Changing a nanobody's loops against a Neisseriaceae peptidase

The target is a peptidase from the bacterial family Neisseriaceae, and the sequence used here may be just one domain of it.

Target sequence: MTLRALSLLAVSAALVSGSLTAAAAPHKHSRAISQAQAVKIAKKRVGGGRVTDIDHSDGRWEIEIRRGCTEYDVDVSSQSGRVIKVDTDNHCDD

Starting nanobody (VHH): DVQLQESGGGSVQAGGSLTLSCTASGLNSGIANVGWYRQAPGKERELIATITYDGTTKYKDSVQGRFIITRDNTGDNTKSTVTLQMNRLKPEDTAVYYCNTKKKKRGIETWGQGTRVTVSS

The predicted pose of the binder on its target:
Amino acid sequence: MTLRALSLLAVSAALVSGSLTAAAAPHKHSRAISQAQAVKIAKKRVGGGRVTDIDHSDGRWEIEIRRGCTEYDVDVSSQSGRVIKVDTDNHCDD
Amino acid sequence: DVQLQESGGGSVQAGGSLTLSCTASGLNSGIANVGWYRQAPGKERELIATITYDGTTKYKDSVQGRFIITRDNTGDNTKSTVTLQMNRLKPEDTAVYYCNTKKKKRGIETWGQGTRVTVSS
Repeated sequence: MTLRALSLLAVSAALVSGSLTAAAAPHKHSRAISQAQAVKIAKKRVGGGRVTDIDHSDGRWEIEIRRGCTEYDVDVSSQSGRVIKVDTDNHCDD
Repeated sequence: DVQLQESGGGSVQAGGSLTLSCTASGLNSGIANVGWYRQAPGKERELIATITYDGTTKYKDSVQGRFIITRDNTGDNTKSTVTLQMNRLKPEDTAVYYCNTKKKKRGIETWGQGTRVTVSS
């Protein structure tokens, strides 16, 4: 009698408890693409250089790379490692 | 967005060594360049060591040859660690030590809460 009532309450609590909400974010267990991986991808895309800025927002790594007088802003998907965008800014005076 | 935490501070006698760590975390984490600063009692915060993402280091003359900054870029992007190995410590190294990073594009500067180092003569 009391055992069945407790079982029903426990099942209801388990369904509502947010144990599933913690599991409902499976893409948060570890970022698919790490900072180091994203930098490697970005450097490969632009042919090397020095990393001068890094940010991570909106599911992407935003990596600034300097090669000589040229600056590249490379966006790399955190999920897939796909290069989303490359902006180039050339500061060469000559 | 990024959060920095220093650790490894404590008390040591002159001539001793300490290793400080700076760990980055947070949802929007990511760090390119890291600086170590210190603030002695009654003094301004001063930059003592820097490391770039690619491993280039610079040191203030007062710590050159005694302090070594290193970093590990191989970890998860929610944790990045930069260390400051402090050797042959002197009483004048007594300070609160802070790590710092700058987001150049955003113009944002992030500081840790500091870790206290006391060097007794």

The site spans a target helix carrying Q35, V39 and K43, a strand running from R50 to H56, and further strand residues including W61 and E62. Numbering is sequential along each chain and follows no antibody scheme.

Every structure and effect on binding described here comes from computation, not experiment. Each candidate makes one or more changes to the binding loops (CDRs) of the best design so far, initially the starting nanobody.

1. G26P+A32P+D54N changes two loops. In CDR1, G26 has no steady target contact and A32 rests against the target's D53 and I54. In CDR2, D54 forms a salt bridge with target K43 and a hydrogen bond to the backbone of target V51. The candidate is expected to be a much weaker binder, and it cannot be placed reliably on the target. Prolines restrict the backbone and asparagine removes a charge, so either could be responsible.

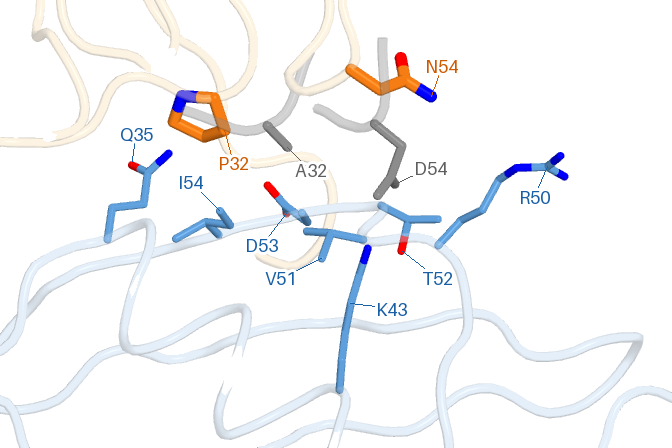
A32P and D54N near target K43, V51, D53 and I54, with old side chains in gray, new ones in orange and target residues in blue. Here and below, any dashes link polar atoms that lie close in one sampled model; a bond that most other predictions lack is treated as absent in the text.

2. G30M gives a long side chain to a CDR1 glycine that only grazes the target's Q35, I54 and W61. A much weaker binder is expected. No dependable bound arrangement emerges, perhaps because methionine lacks room or because the loop needs glycine's flexibility.

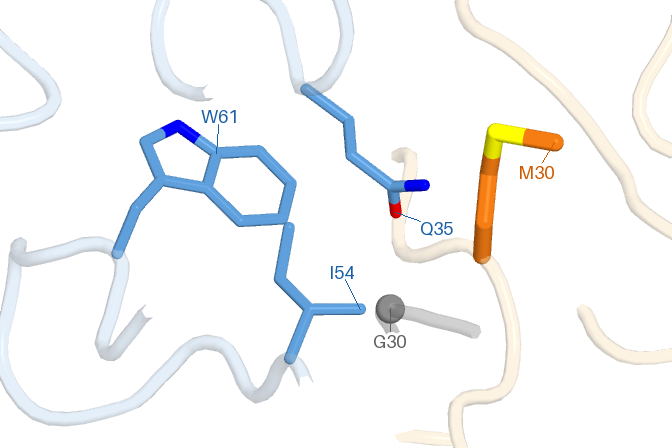
G30M beside target Q35, I54 and W61.

3. L27I+G30Y+I31V stays within CDR1. L27 brushes target H56, G30 lightly meets target Q35, I54 and W61, and the backbone of I31 hydrogen-bonds to target Q35. This is expected to be a weaker binder, and its placement is uncertain. The bulky ring replacing glycine is a plausible cause, though the three effects cannot be separated.

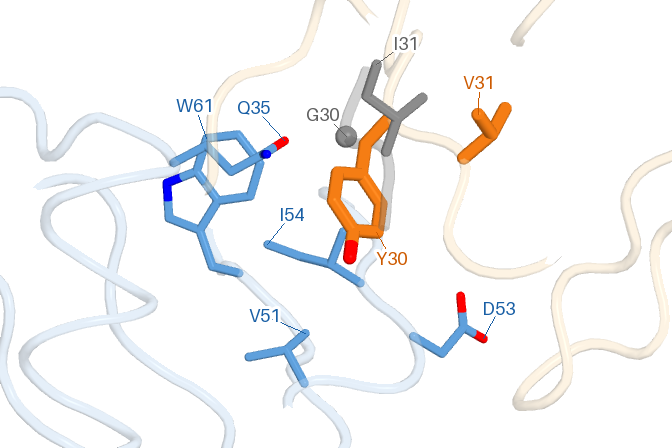
G30Y and I31V with target Q35, I54 and W61.

4. G30M+K104Y pairs methionine at the same glycine with a CDR3 change. K104 lies against target D53, hydrogen-bonds to it through the backbone, and forms salt bridges with target E64 and E71. The pair is expected to make a much weaker binder, with no trustworthy contacts to inspect. G30M alone already fares badly, so this says little about the tyrosine.

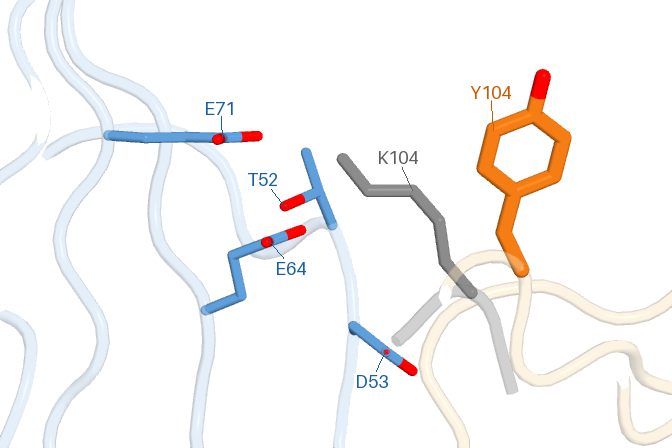
K104Y overlaid on the earlier design's pose, near target D53, E64 and E71.

5. N28Q+D54K+K103Y involves all three loops. N28 sits against target H56 and S57, D54 holds target K43 and V51, and K103 hydrogen-bonds to the backbone of target I54 while pairing with target D55. The expectation is a much weaker binder, and its position on the target is unresolved. Lysine at 54 may repel target K43, while tyrosine at 103 cannot form a salt bridge.

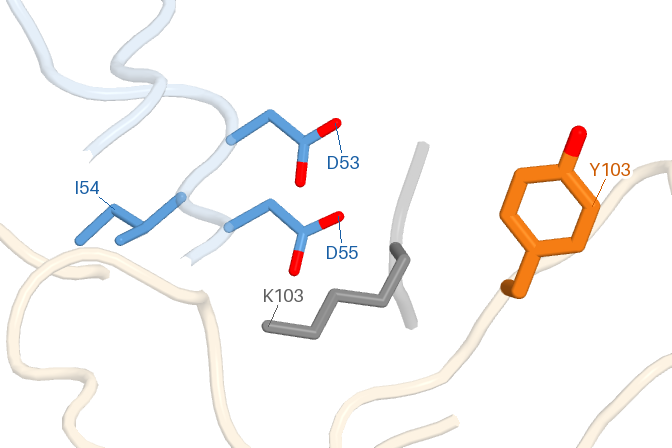
K103Y overlaid on the earlier pose, beside target D53, I54 and D55.

6. Y53N+D54E alters neighbours in CDR2. Y53 nestles against the target's Q35, V39, V51 and I54, next to the bridge from D54 to target K43. This candidate is expected to be a much weaker binder and finds no clear docking position. Glutamate keeps the charge, so the likelier cost is losing an aromatic ring from a largely hydrophobic patch.

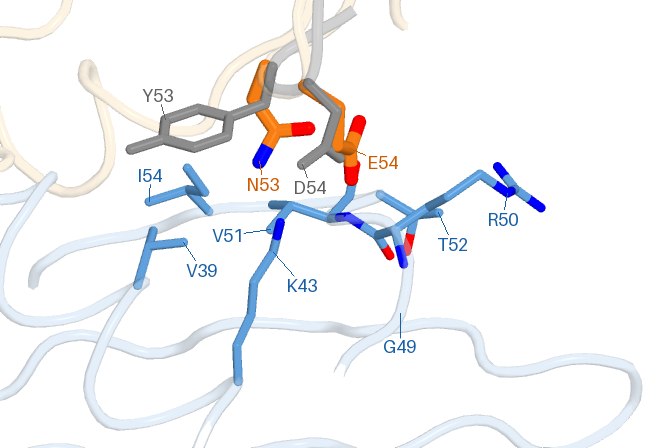
Y53N and D54E overlaid on the earlier pose, with target V39, K43, V51 and I54.

7. L27E+D54L replaces the leucine that skims target H56 and the aspartate that engages target K43 and V51. Together they are expected to give a much weaker binder. The new contacts are uncertain, but a leucine side chain can make neither of the aspartate's polar bonds, which may explain the loss.

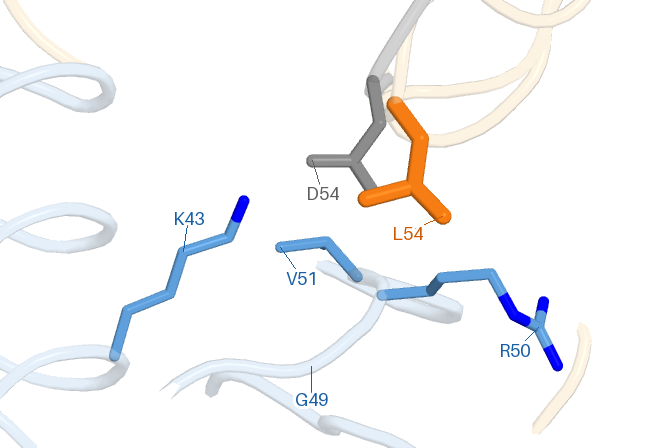
D54L overlaid on the earlier pose, near target K43, R50 and V51.

8. K104R exchanges one positive residue for another where CDR3 meets the target's D53, E64 and E71. The result is expected to be a much weaker binder, with no reliable placement. Charge alone seems insufficient here, and arginine's broad, flat tip may fit less well than lysine's small one.

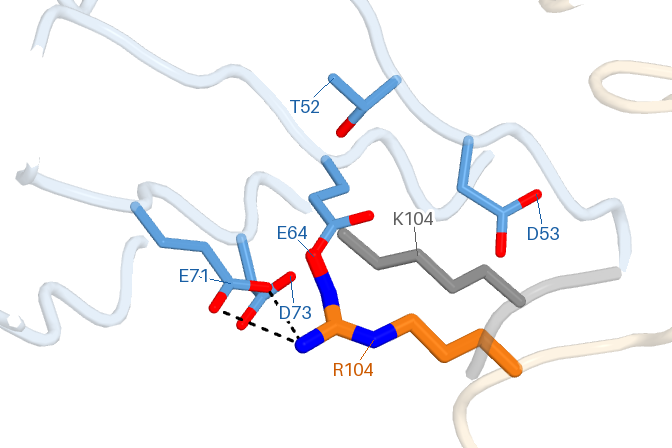
K104R among target D53, E64, E71 and D73.

9. Y53E+D54E puts glutamate in place of both the ring covering target V39, V51 and I54 and the aspartate paired with target K43. A much weaker binder is expected, and how it would sit is unclear. Burying a charge against hydrophobic side chains is usually costly, which casts suspicion on Y53E.

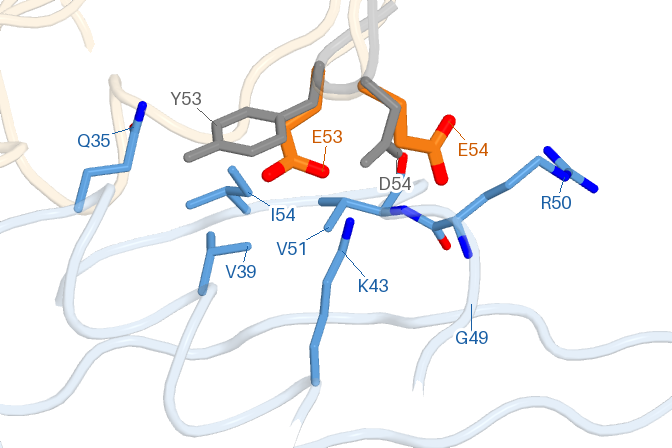
Y53E and D54E overlaid on the earlier pose, with target V39, K43, V51 and I54.

10. D54S changes only the CDR2 aspartate that links to target K43 and the backbone of target V51. It is expected to yield a much weaker binder, without a well-defined complex. Serine can hydrogen-bond but is short and neutral, suggesting that this position needs negative charge, reach or both.

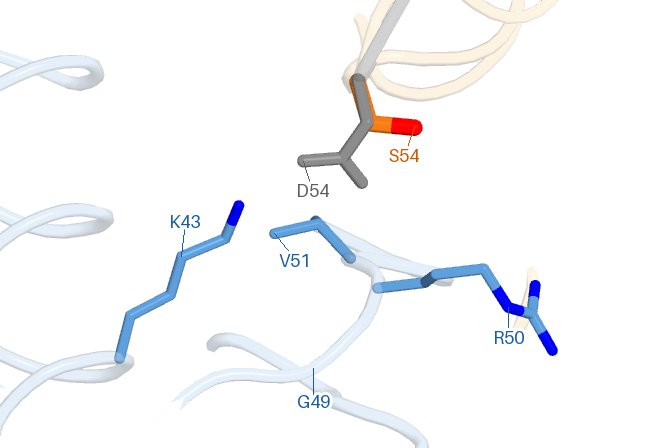
D54S overlaid on the earlier pose, beside target K43 and V51.

11. S29R lengthens a CDR1 residue that has no lasting contact with the target. The candidate is expected to be a stronger binder and becomes the best design so far. R29 forms a salt bridge with target D55 and a backbone-to-backbone hydrogen bond with target H56. Elsewhere, binder N28 gains a backbone hydrogen bond to target H56 and binder R106 gains a bridge to target E62, while binder K103 loses its bridge to target D55. The benefit probably comes from fastening CDR1 to the acidic strand.

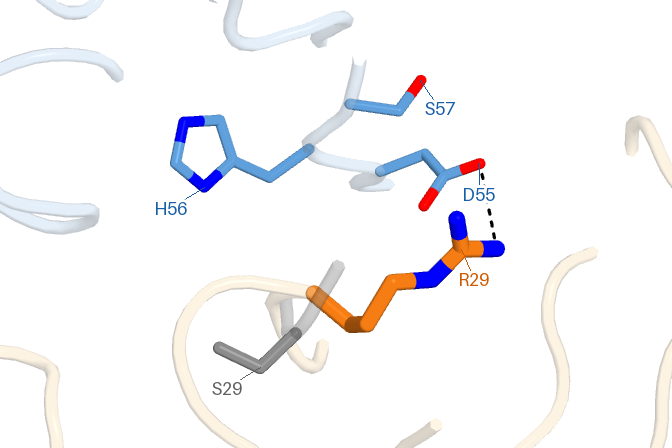
S29R alongside target D55, H56 and S57.

12. I31V+R106Y is made on the design carrying R29. The backbone of I31 bonds to target Q35, and R106 in CDR3 bridges to target D55 and E62. This is expected to be a much weaker binder. V31 keeps its bond, but Y106 makes no steady contact and binder K105 loses its backbone hydrogen bond to target D53. Removing the positive charge from between two acids is the likely cause.

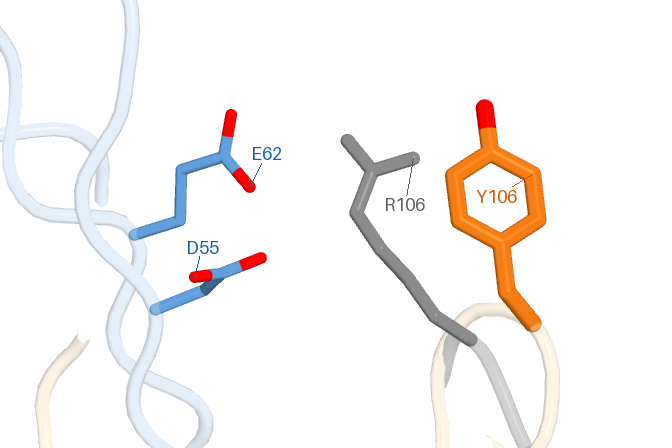
R106Y with target D55 and E62.

13. K105H+R106L replaces two basic CDR3 residues. K105 bonds through its backbone to target D53, and R106 pairs with target D55 and E62. The expected outcome is a much weaker binder, whose contacts cannot be assigned with confidence. Stripping positive charge from this loop probably suits the acidic surface poorly.

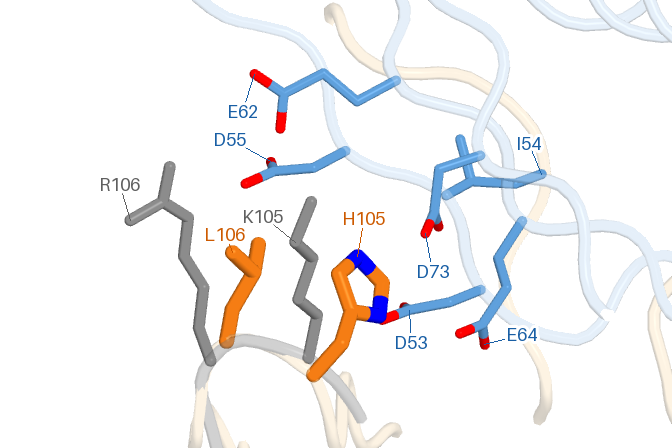
K105H and R106L overlaid on the earlier pose, near target D53, D55 and E62.

14. I31V+D54E+K103V makes one change per loop. I31 bonds to target Q35, D54 engages target K43 and V51, and K103 bonds to the backbone of target I54 while leaning on target D55. A stronger binder is expected, so all three changes are carried forward. V31 keeps the backbone bond, E54 keeps both polar links and also lies against target R50, and V103 retains only the packing against target D55. Binder K105 gains a bridge to target E62, and binder Y53 loses touch with target Q35. Glutamate's longer reach may help, but no single change can take the credit.

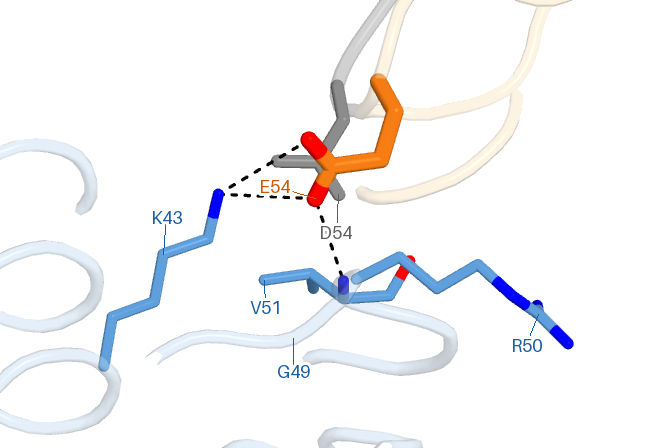
D54E beside target K43, R50 and V51.

15. N28D+V31F changes two CDR1 residues whose backbones hydrogen-bond to target H56 and Q35, respectively. This candidate is expected to be a stronger binder and takes over as the best design so far. D28 only brushes target H56, while F31 preserves the bond to target Q35. The nanobody shifts on the site, and its N33 gains hydrogen bonds to target D53 and the backbone of target T52. That reseating may explain the gain, though which change drives it is unclear.

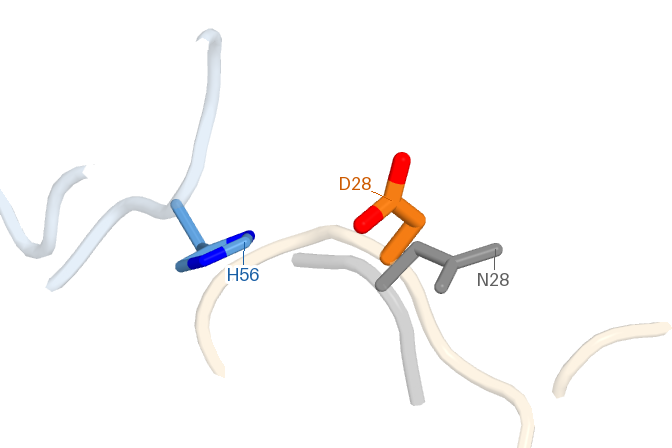
N28D next to target H56.

16. D28T+N33H+Y53M replaces the aspartate grazing target H56, the asparagine bonded to target T52 and D53, and the ring on target V39, V51 and I54. The combination is expected to be a much weaker binder and has no dependable placement. Histidine may not reproduce asparagine's bonding geometry, and methionine may cover the patch less well.

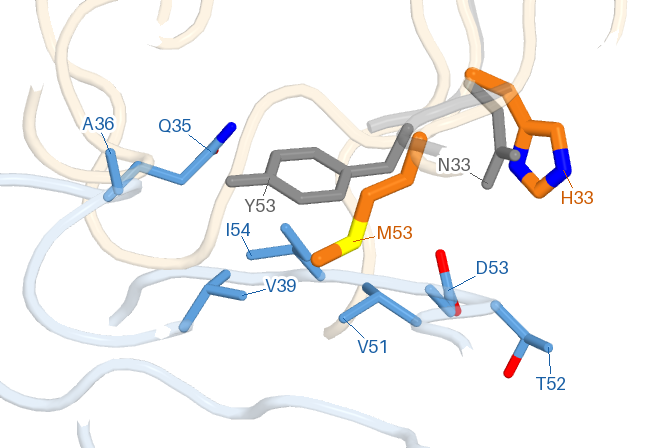
Y53M and N33H overlaid on the earlier pose, with target V39, V51, T52, D53 and I54.

17. F31Q+N33Q introduces two glutamines into CDR1, where F31 bonds to target Q35 and N33 to target T52 and D53. They are expected to produce a much weaker binder, with the bound arrangement left uncertain. An extra carbon at 33 could misplace the amide, and losing hydrophobic bulk at 31 could unsettle the loop.

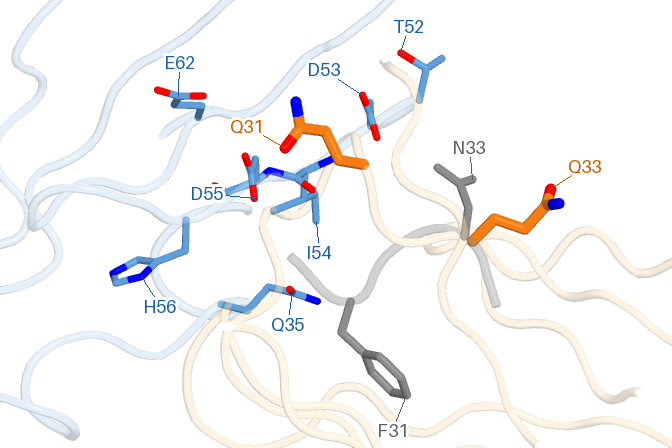
F31Q and N33Q overlaid on the earlier pose, near target Q35, T52 and D53.

18. G30H+F31T alters neighbours whose backbones now hydrogen-bond to target D55 and Q35, respectively. A much weaker binder is expected, and no convincing complex emerges. As with methionine and tyrosine, a large side chain at 30 may crowd the interface, although threonine at 31 could also contribute.

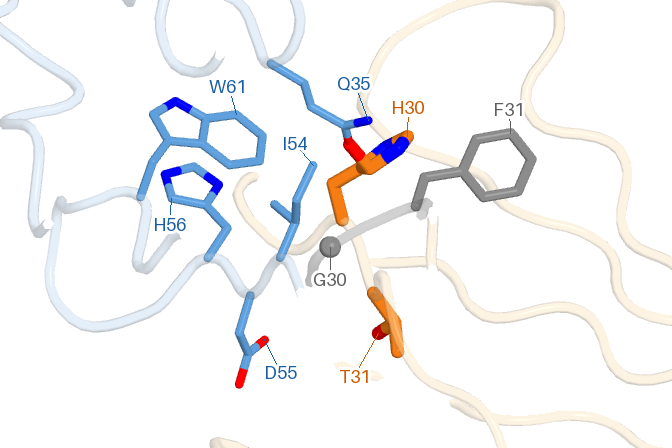
G30H and F31T among target Q35, I54, D55 and W61.

The best design overall is candidate 15, which carries N28D+S29R+I31F+D54E+K103V relative to the start. It is expected to be a much stronger binder than the starting nanobody, and its interface is predicted with confidence.

Final sequence: DVQLQESGGGSVQAGGSLTLSCTASGLDRGFANVGWYRQAPGKERELIATITYEGTTKYKDSVQGRFIITRDNTGDNTKSTVTLQMNRLKPEDTAVYYCNTKVKKRGIETWGQGTRVTVSS

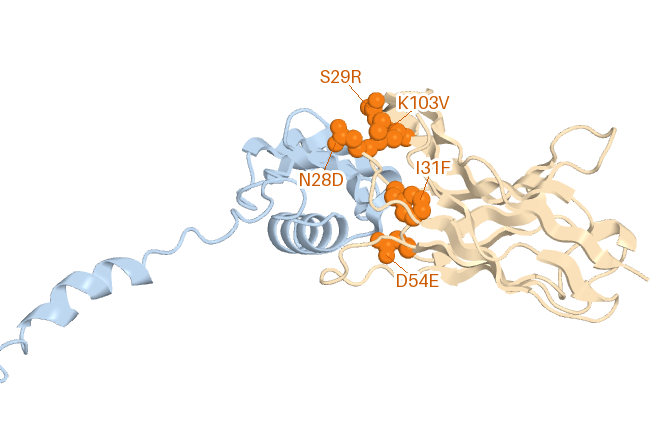
The whole final complex, with the target in pale blue, the binder in pale orange and side chains that differ from the start as orange spheres.

The predictions favor positive side chains facing the target's acids: binder R29 at target D55, K105 at target E62 and D73, and R106 at target D55 and E62. In CDR2, they favor tyrosine at 53 over the target's hydrophobic V39, V51 and I54, and an acid at 54 facing target K43, with glutamate also reaching target R50.

Along the target's strand, the preferred binder has a small G30 and A32, a hydrogen-bonding N33 and lysine at 104. Binder position 31 contacts target Q35 through its backbone and is hydrophobic in every favored design.

The clearest things to avoid in the binder, each predicted from a single change, are methionine at 30, serine at 54 and even arginine at 104. Combined changes also argue, less directly, against other bulky residues at 30, replacing N33 or Y53, and removing the positive charge at 106.